# Review of a minibinder against MsrA

The starting design is a 72-residue minibinder that lays two helices against a mostly helical patch of peptide methionine sulfoxide reductase MsrA from Bacillota. All structures and outcomes here are computed predictions, with no binding measured.

Target: MAEAFRKATFAGGCFWCMVKPFDSYDGIESVISGYTGGHTENPTYKEVCSETTGHYEAVQITYNPEIFSYKQLVEIFWQQIDPTDAGGQFHDRGDSYRPAIFYHDESQKETAEESKAELQASGRFTKPITVDILPAQTFYPAEEYHQDYYKKNPFHYMMYHKGSGRAAFIKNNWGDNQDESK

Starting design: SSRRERQIREFIREMRGFIPDYLRYNPHATLADLEEDIEEIIEEYAEQKGFSDADTERAIRRVRRRARRYFQ

Computed backbone of the complex, before any changes:
Amino acid sequence: MAEAFRKATFAGGCFWCMVKPFDSYDGIESVISGYTGGHTENPTYKEVCSETTGHYEAVQITYNPEIFSYKQLVEIFWQQIDPTDAGGQFHDRGDSYRPAIFYHDESQKETAEESKAELQASGRFTKPITVDILPAQTFYPAEEYHQDYYKKNPFHYMMYHKGSGRAAFIKNNWGDNQDESK
Amino acid sequence: SSRRERQIREFIREMRGFIPDYLRYNPHATLADLEEDIEEIIEEYAEQKGFSDADTERAIRRVRRRARRYFQ
Repeated sequence: MAEAFRKATFAGGCFWCMVKPFDSYDGIESVISGYTGGHTENPTYKEVCSETTGHYEAVQITYNPEIFSYKQLVEIFWQQIDPTDAGGQFHDRGDSYRPAIFYHDESQKETAEESKAELQASGRFTKPITVDILPAQTFYPAEEYHQDYYKKNPFHYMMYHKGSGRAAFIKNNWGDNQDESK
Repeated sequence: SSRRERQIREFIREMRGFIPDYLRYNPHATLADLEEDIEEIIEEYAEQKGFSDADTERAIRRVRRRARRYFQ
């Protein structure tokens, strides 16, 4: 059997906004919203929002690296976030909304570091790229209400995505071709 | 029906309340930016709820008219 699934874990602010577009590509088995990187076990959404747990809101992606590479995942990740904002993302402020890449092995660490350096060198952003690259920890899936939120609540998702400033930021920095990361 | 009319009125009121929050977090948005986003949101809701095209266009016009007041 040549198929082996791998995991990738990204924090990019509100995890409602981090499922799309990842979940649309061939080779992506699942995208799960959850919590990781903190010091408490089995946190609830309310606990994480209190900023006392150290957890990030994050997504964990299960993917087939023979079909969709980790490098491609990281390139898409950069396009969803403000990678120069260390204090949150858009109107969501606080430690749980900080962006980060959680690597699951040394190969992922090296790829993420190279991709970050390439982004910095590209000149696309004039401020430093401040996204932390951290070892993966236990990932706690969020409550079922939070899974696939954009499919379950498309009206509220759209109001949040456009109202928070995220949609405008992505458009201003990447234009309308958000899926051109290869 | 009066039930559909009440549903549409409540939605328009919600969209009008959205405008000041949008502008707070999109401080560089132009009127054109806001109107485009309003139209997309209203079209999504109308599709989900099965509004007629006429009701959808009326809702868009009413919410856009309110949006323009913030730019005068």

From the binder's first helix, F11, E14 and M15 gather around target F155, F18 covers target M159 and G163, and Y25 reaches target H91 and S164. The second helix sets I41, E44 and Y45 against the target stretch from P154 to K162. Binder Y22, N26, D37 and E40 surround that lysine. Each design makes one swap in the template, meaning the best design so far.

1. S1M changes the binder's first residue, a loop serine with no lasting target contact. The variant's predicted affinity roughly matches the template's, so serine stays. Methionine finds no steady partner either, which probably explains the indifference.

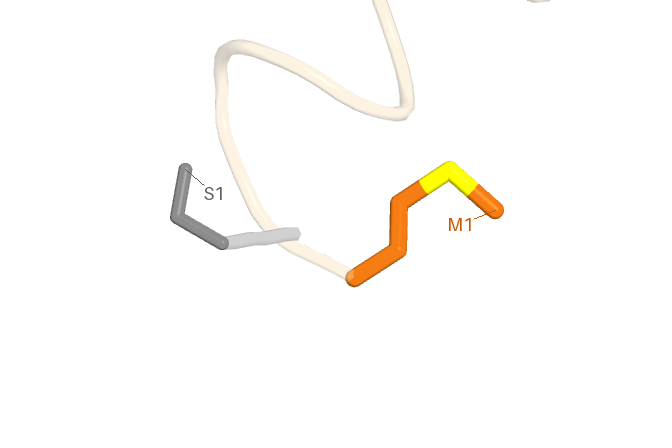
S1M, with the old binder laid onto the new pose and no target residue near enough to draw; close-ups show old side chains in gray, new ones in orange and target residues in blue. The close-ups each come from a single predicted structure, whose polar contacts are dashed; the discussion ignores those that don't recur across predictions.

2. F18W enlarges the first-helix ring that rests on target M159 and G163. The predicted effect on binding is favorable, and W18 enters the template. Tryptophan keeps both contacts and adds a hydrogen bond to the M159 backbone. Its ring NH, a donor that phenylalanine lacks, is the likely source of the gain.

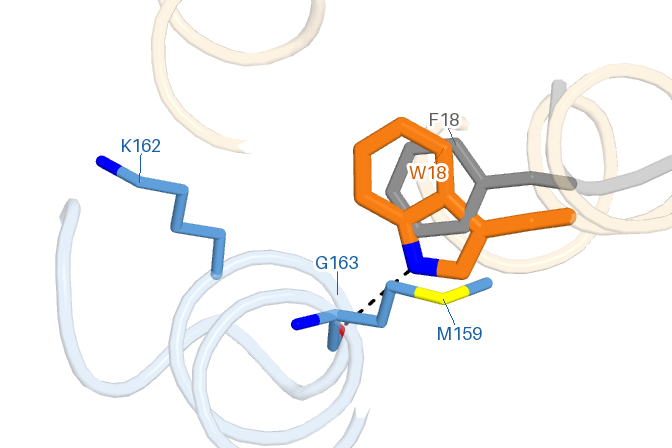
F18W beside target M159, K162 and G163.

3. D37T replaces a second-helix aspartate that forms a salt bridge with target K162. The swap is expected to weaken binding greatly, and D37 stays. Threonine still touches the lysine but cannot pair with its charge. Binder N26 also loses its hydrogen bond to the target G163 backbone, and binder E40 its close fit against K162, suggesting that the aspartate helps organize its neighbors.

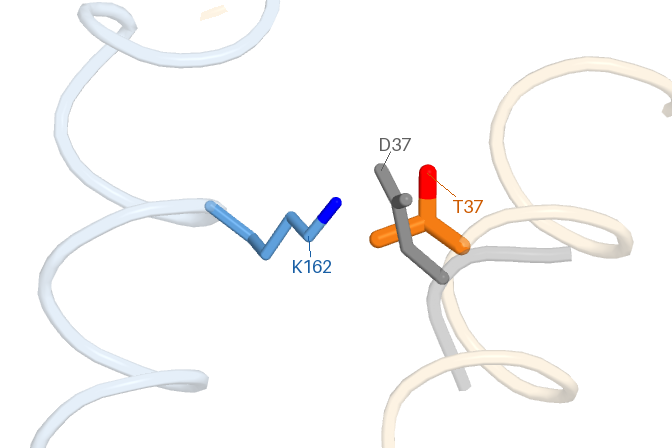
D37T beside target K162.

4. Y22A removes a first-helix ring that lies against target K162. If you make this swap, predicted binding drops sharply, so the template keeps Y22. Alanine only grazes target G163 and seems too short to support the lysine's long hydrocarbon stem.

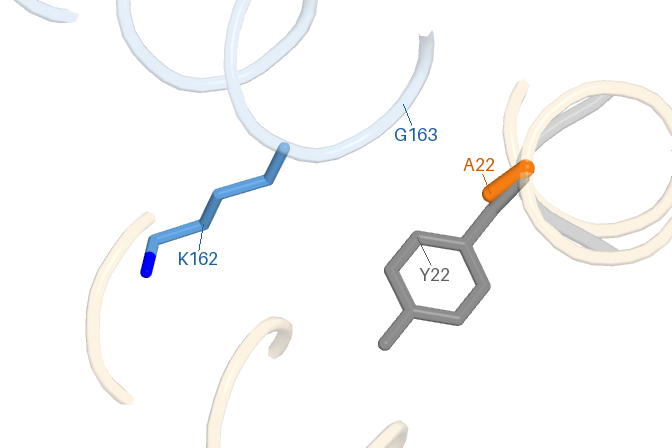
Y22A beside target K162 and G163.

5. W18H puts a smaller, more polar ring where tryptophan covers target M159 and G163 and bonds to the M159 backbone. Modelled affinity falls far below the template's, and the swap is dropped. The variant has no reliable placement on the target, so its contacts cannot be read. Histidine can also donate a hydrogen bond, but may lack the reach and surface needed here.

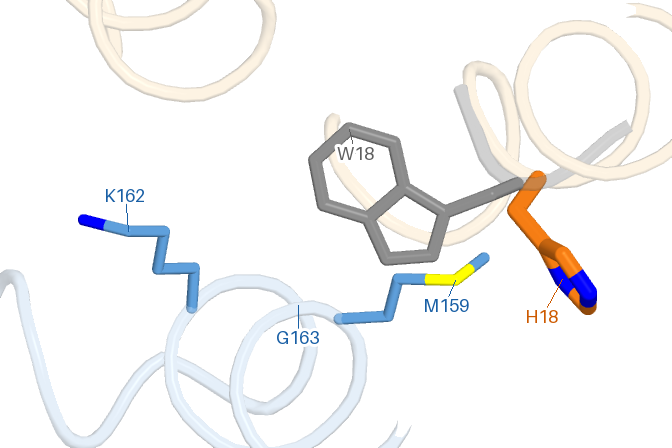
W18H laid onto the earlier design's pose, with target M159, K162 and G163.

6. E40Y exchanges the second helix's other salt-bridge partner of target K162 for an aromatic residue. The computed effect on binding is strongly detrimental, and E40 remains. Tyrosine touches target M158 as well as K162, but the added surface apparently cannot repay the lost charge pair.

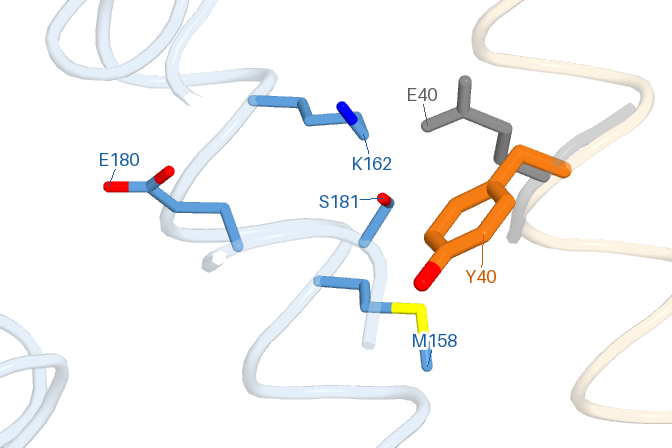
E40Y with target M158, K162, E180 and S181.

7. E44V replaces a second-helix glutamate that leans on target P154 and M158. It is expected to improve binding, and V44 joins W18 in the template. Valine touches the same two residues, whose nonpolar side chains probably suit it better than they suit a carboxylate. Elsewhere, binder W18 gains contact with target K162, while binder N26 gives up its hydrogen bond to target G163.

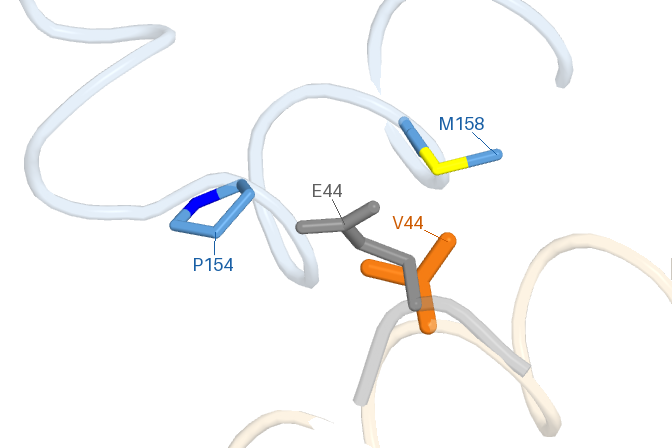
E44V beside target P154 and M158.

8. F11D introduces an acid where a first-helix phenylalanine meets target F155. With this swap, predicted binding goes down steeply, and the template is unchanged. No dependable bound arrangement emerges. A plausible cause is the cost of stripping water from a charged group to press it against a nonpolar ring.

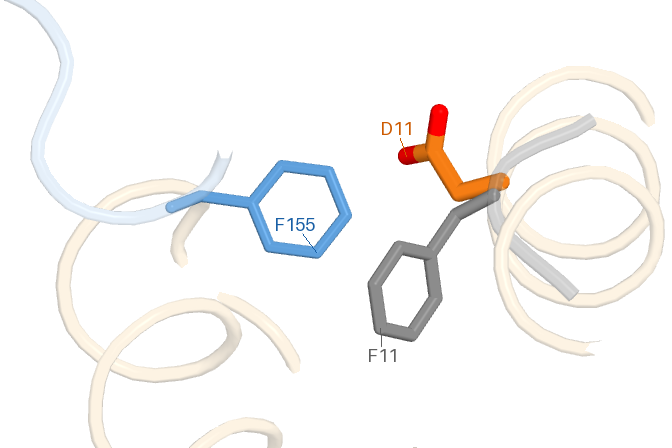
F11D laid onto the earlier design's pose, with target F155.

9. N26I changes the loop asparagine between the two binder helices, which hydrogen-bonds to the backbone of target K162. Predicted affinity is much lower than the template's, so N26 stays. The complex is too uncertain to assign contacts. Isoleucine's side chain cannot make that bond, and its branching may also strain the loop.

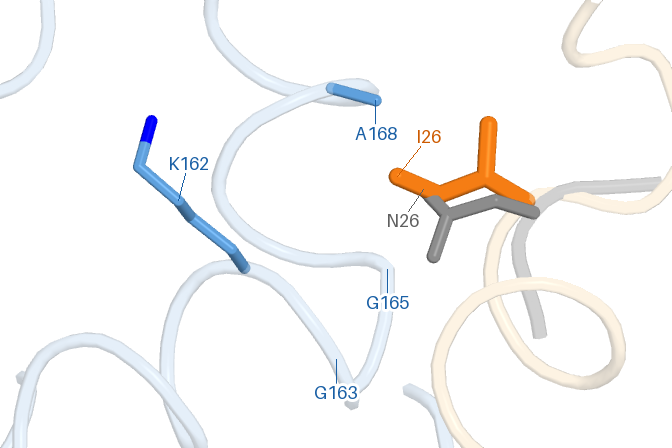
N26I laid onto the earlier design's pose, with target K162, G163, G165 and A168.

10. F11V trades the binder ring against target F155 for a small, branched hydrocarbon. The modelled effect on binding is favorable, and V11 is carried forward with W18 and V44. Valine still meets F155, while binder Y22 loses a contact with target G163. The contacts do not explain the gain, though together with F11D it suggests that the position needs nonpolar character more than a ring.

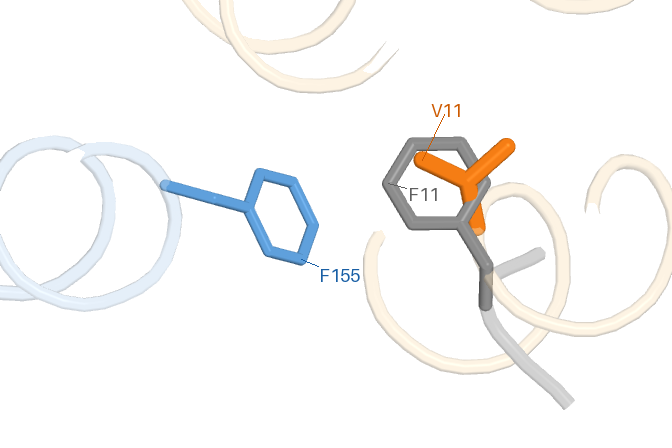
F11V beside target F155.

11. Y22Q substitutes a flexible amide for the binder tyrosine alongside target K162. It is expected to weaken binding substantially and is not kept. Glutamine touches target G163 instead. Binder E14 gains contact with target F155, but binder Y25 leaves target S164 and binder N26 loses its bond to the K162 backbone. As with alanine, the missing ring against the lysine is the likely problem.

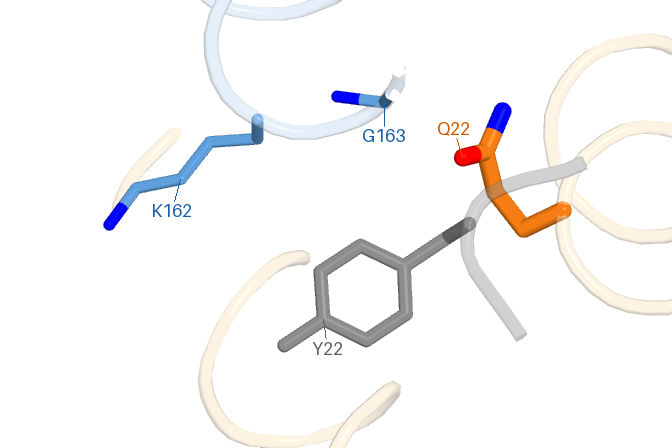
Y22Q beside target K162 and G163.

12. V44M lengthens the binder side chain facing target P154 and M158. If you make this swap, computed binding goes down, so V44 remains. Methionine reaches the same two residues, leaving the contacts no guide to the loss. Compact valine may simply fit better, with less flexibility to surrender on binding.

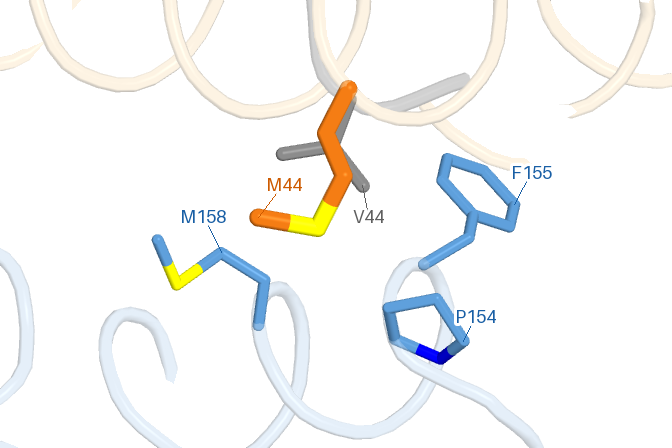
V44M with target P154, F155 and M158.

13. D37Q puts a longer, neutral amide in place of the binder aspartate paired with target K162. The variant's predicted affinity is far below the template's, and D37 is retained. Glutamine touches the lysine and hydrogen-bonds to it, and binder E14 gains contact with target F155. Taken with D37T, this suggests that the negative charge matters and a neutral hydrogen bond is no substitute.

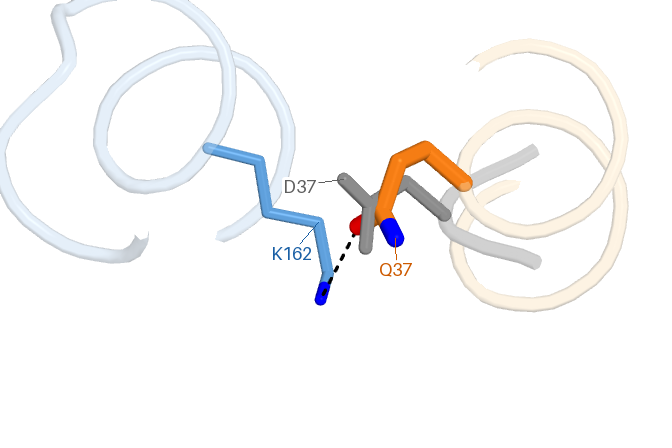
D37Q beside target K162.

14. Y45F removes the hydroxyl from a second-helix tyrosine that sits against target F155. The predicted effect on binding is about neutral, and the template keeps Y45. Phenylalanine preserves the contact, so the hydroxyl appears to contribute little.

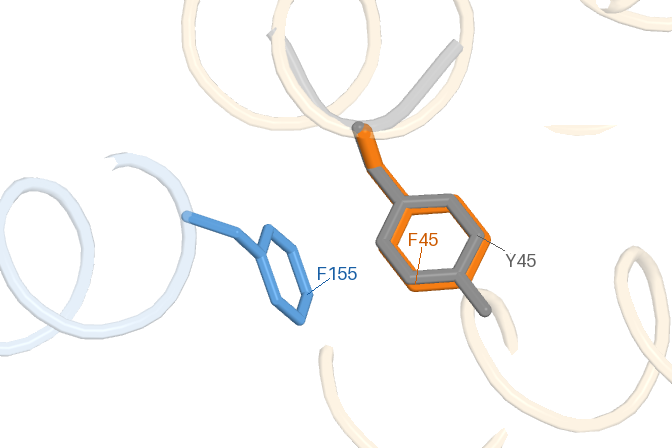
Y45F beside target F155.

15. N26M places an unbranched nonpolar chain at the binder loop position that bonds to the target K162 backbone. It is expected to weaken binding severely and is set aside. The binder's position on the target is left unresolved. Since methionine and isoleucine both fare badly, the missing amide is a likelier explanation than branching alone.

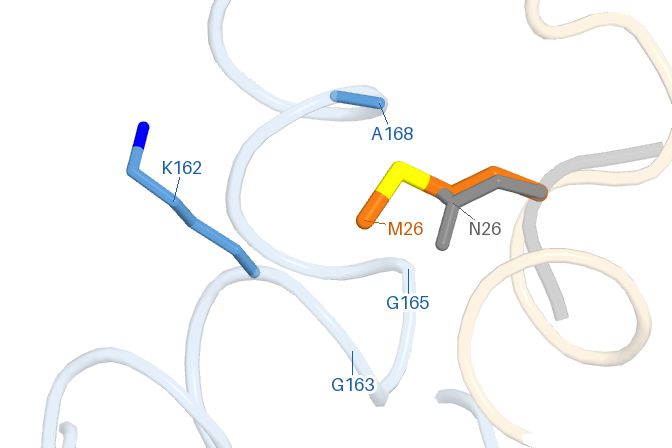
N26M laid onto the earlier design's pose, with target K162, G163, G165 and A168.

16. W18L gives the binder an aliphatic side chain where tryptophan spans target M159 and G163 and donates its hydrogen bond. With leucine here, modelled binding falls a long way, and W18 stays. There is no trustworthy complex to inspect. The comparison with phenylalanine, histidine and leucine suggests that tryptophan's advantage is having both a broad face and a donor.

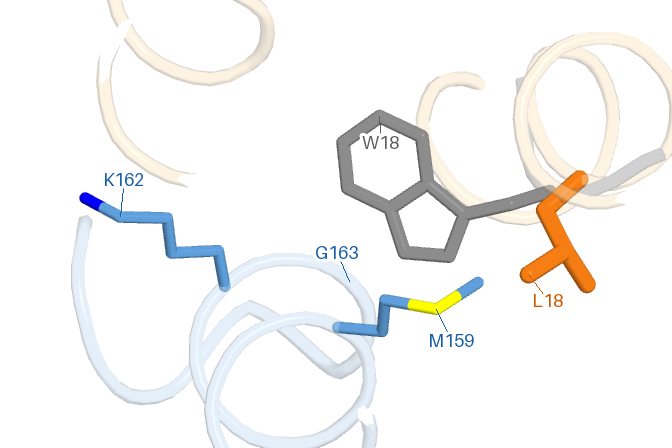
W18L laid onto the earlier design's pose, with target M159, K162 and G163.

The best overall is design 10, which carries F11V, F18W and E44V. It is predicted to bind far better than the start, with a confidently modelled interface. In that complex, binder E14 hydrogen-bonds to target H156, binder M15 touches target F155 and M159, and binder Q48 meets target P154.

Final design: SSRRERQIREVIREMRGWIPDYLRYNPHATLADLEEDIEEIIEVYAEQKGFSDADTERAIRRVRRRARRYFQ

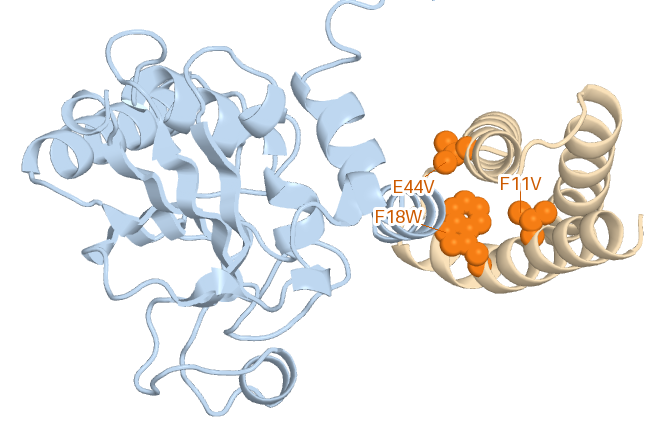
The whole final complex, with the target pale blue, the binder pale orange and the side chains changed by F11V, F18W and E44V as orange spheres.

The predictions favor a binder that surrounds target K162, with acids at 37 and 40 for its charge, a tyrosine at 22 alongside it, and an asparagine at 26 for its backbone. Next to these, tryptophan at 18 covers target M159 and G163 and adds another backbone hydrogen bond. Around target P154, F155 and M158, they favor compact valines at binder positions 11 and 44 and accept either tyrosine or phenylalanine at 45. Binder I41 bridges the two regions but is untested.

The predictions argue against neutralizing 37 or 40, removing the ring at 22, shrinking 18 or making 26 nonpolar. They also disfavor aspartate at 11 and, less severely, methionine in place of valine at 44.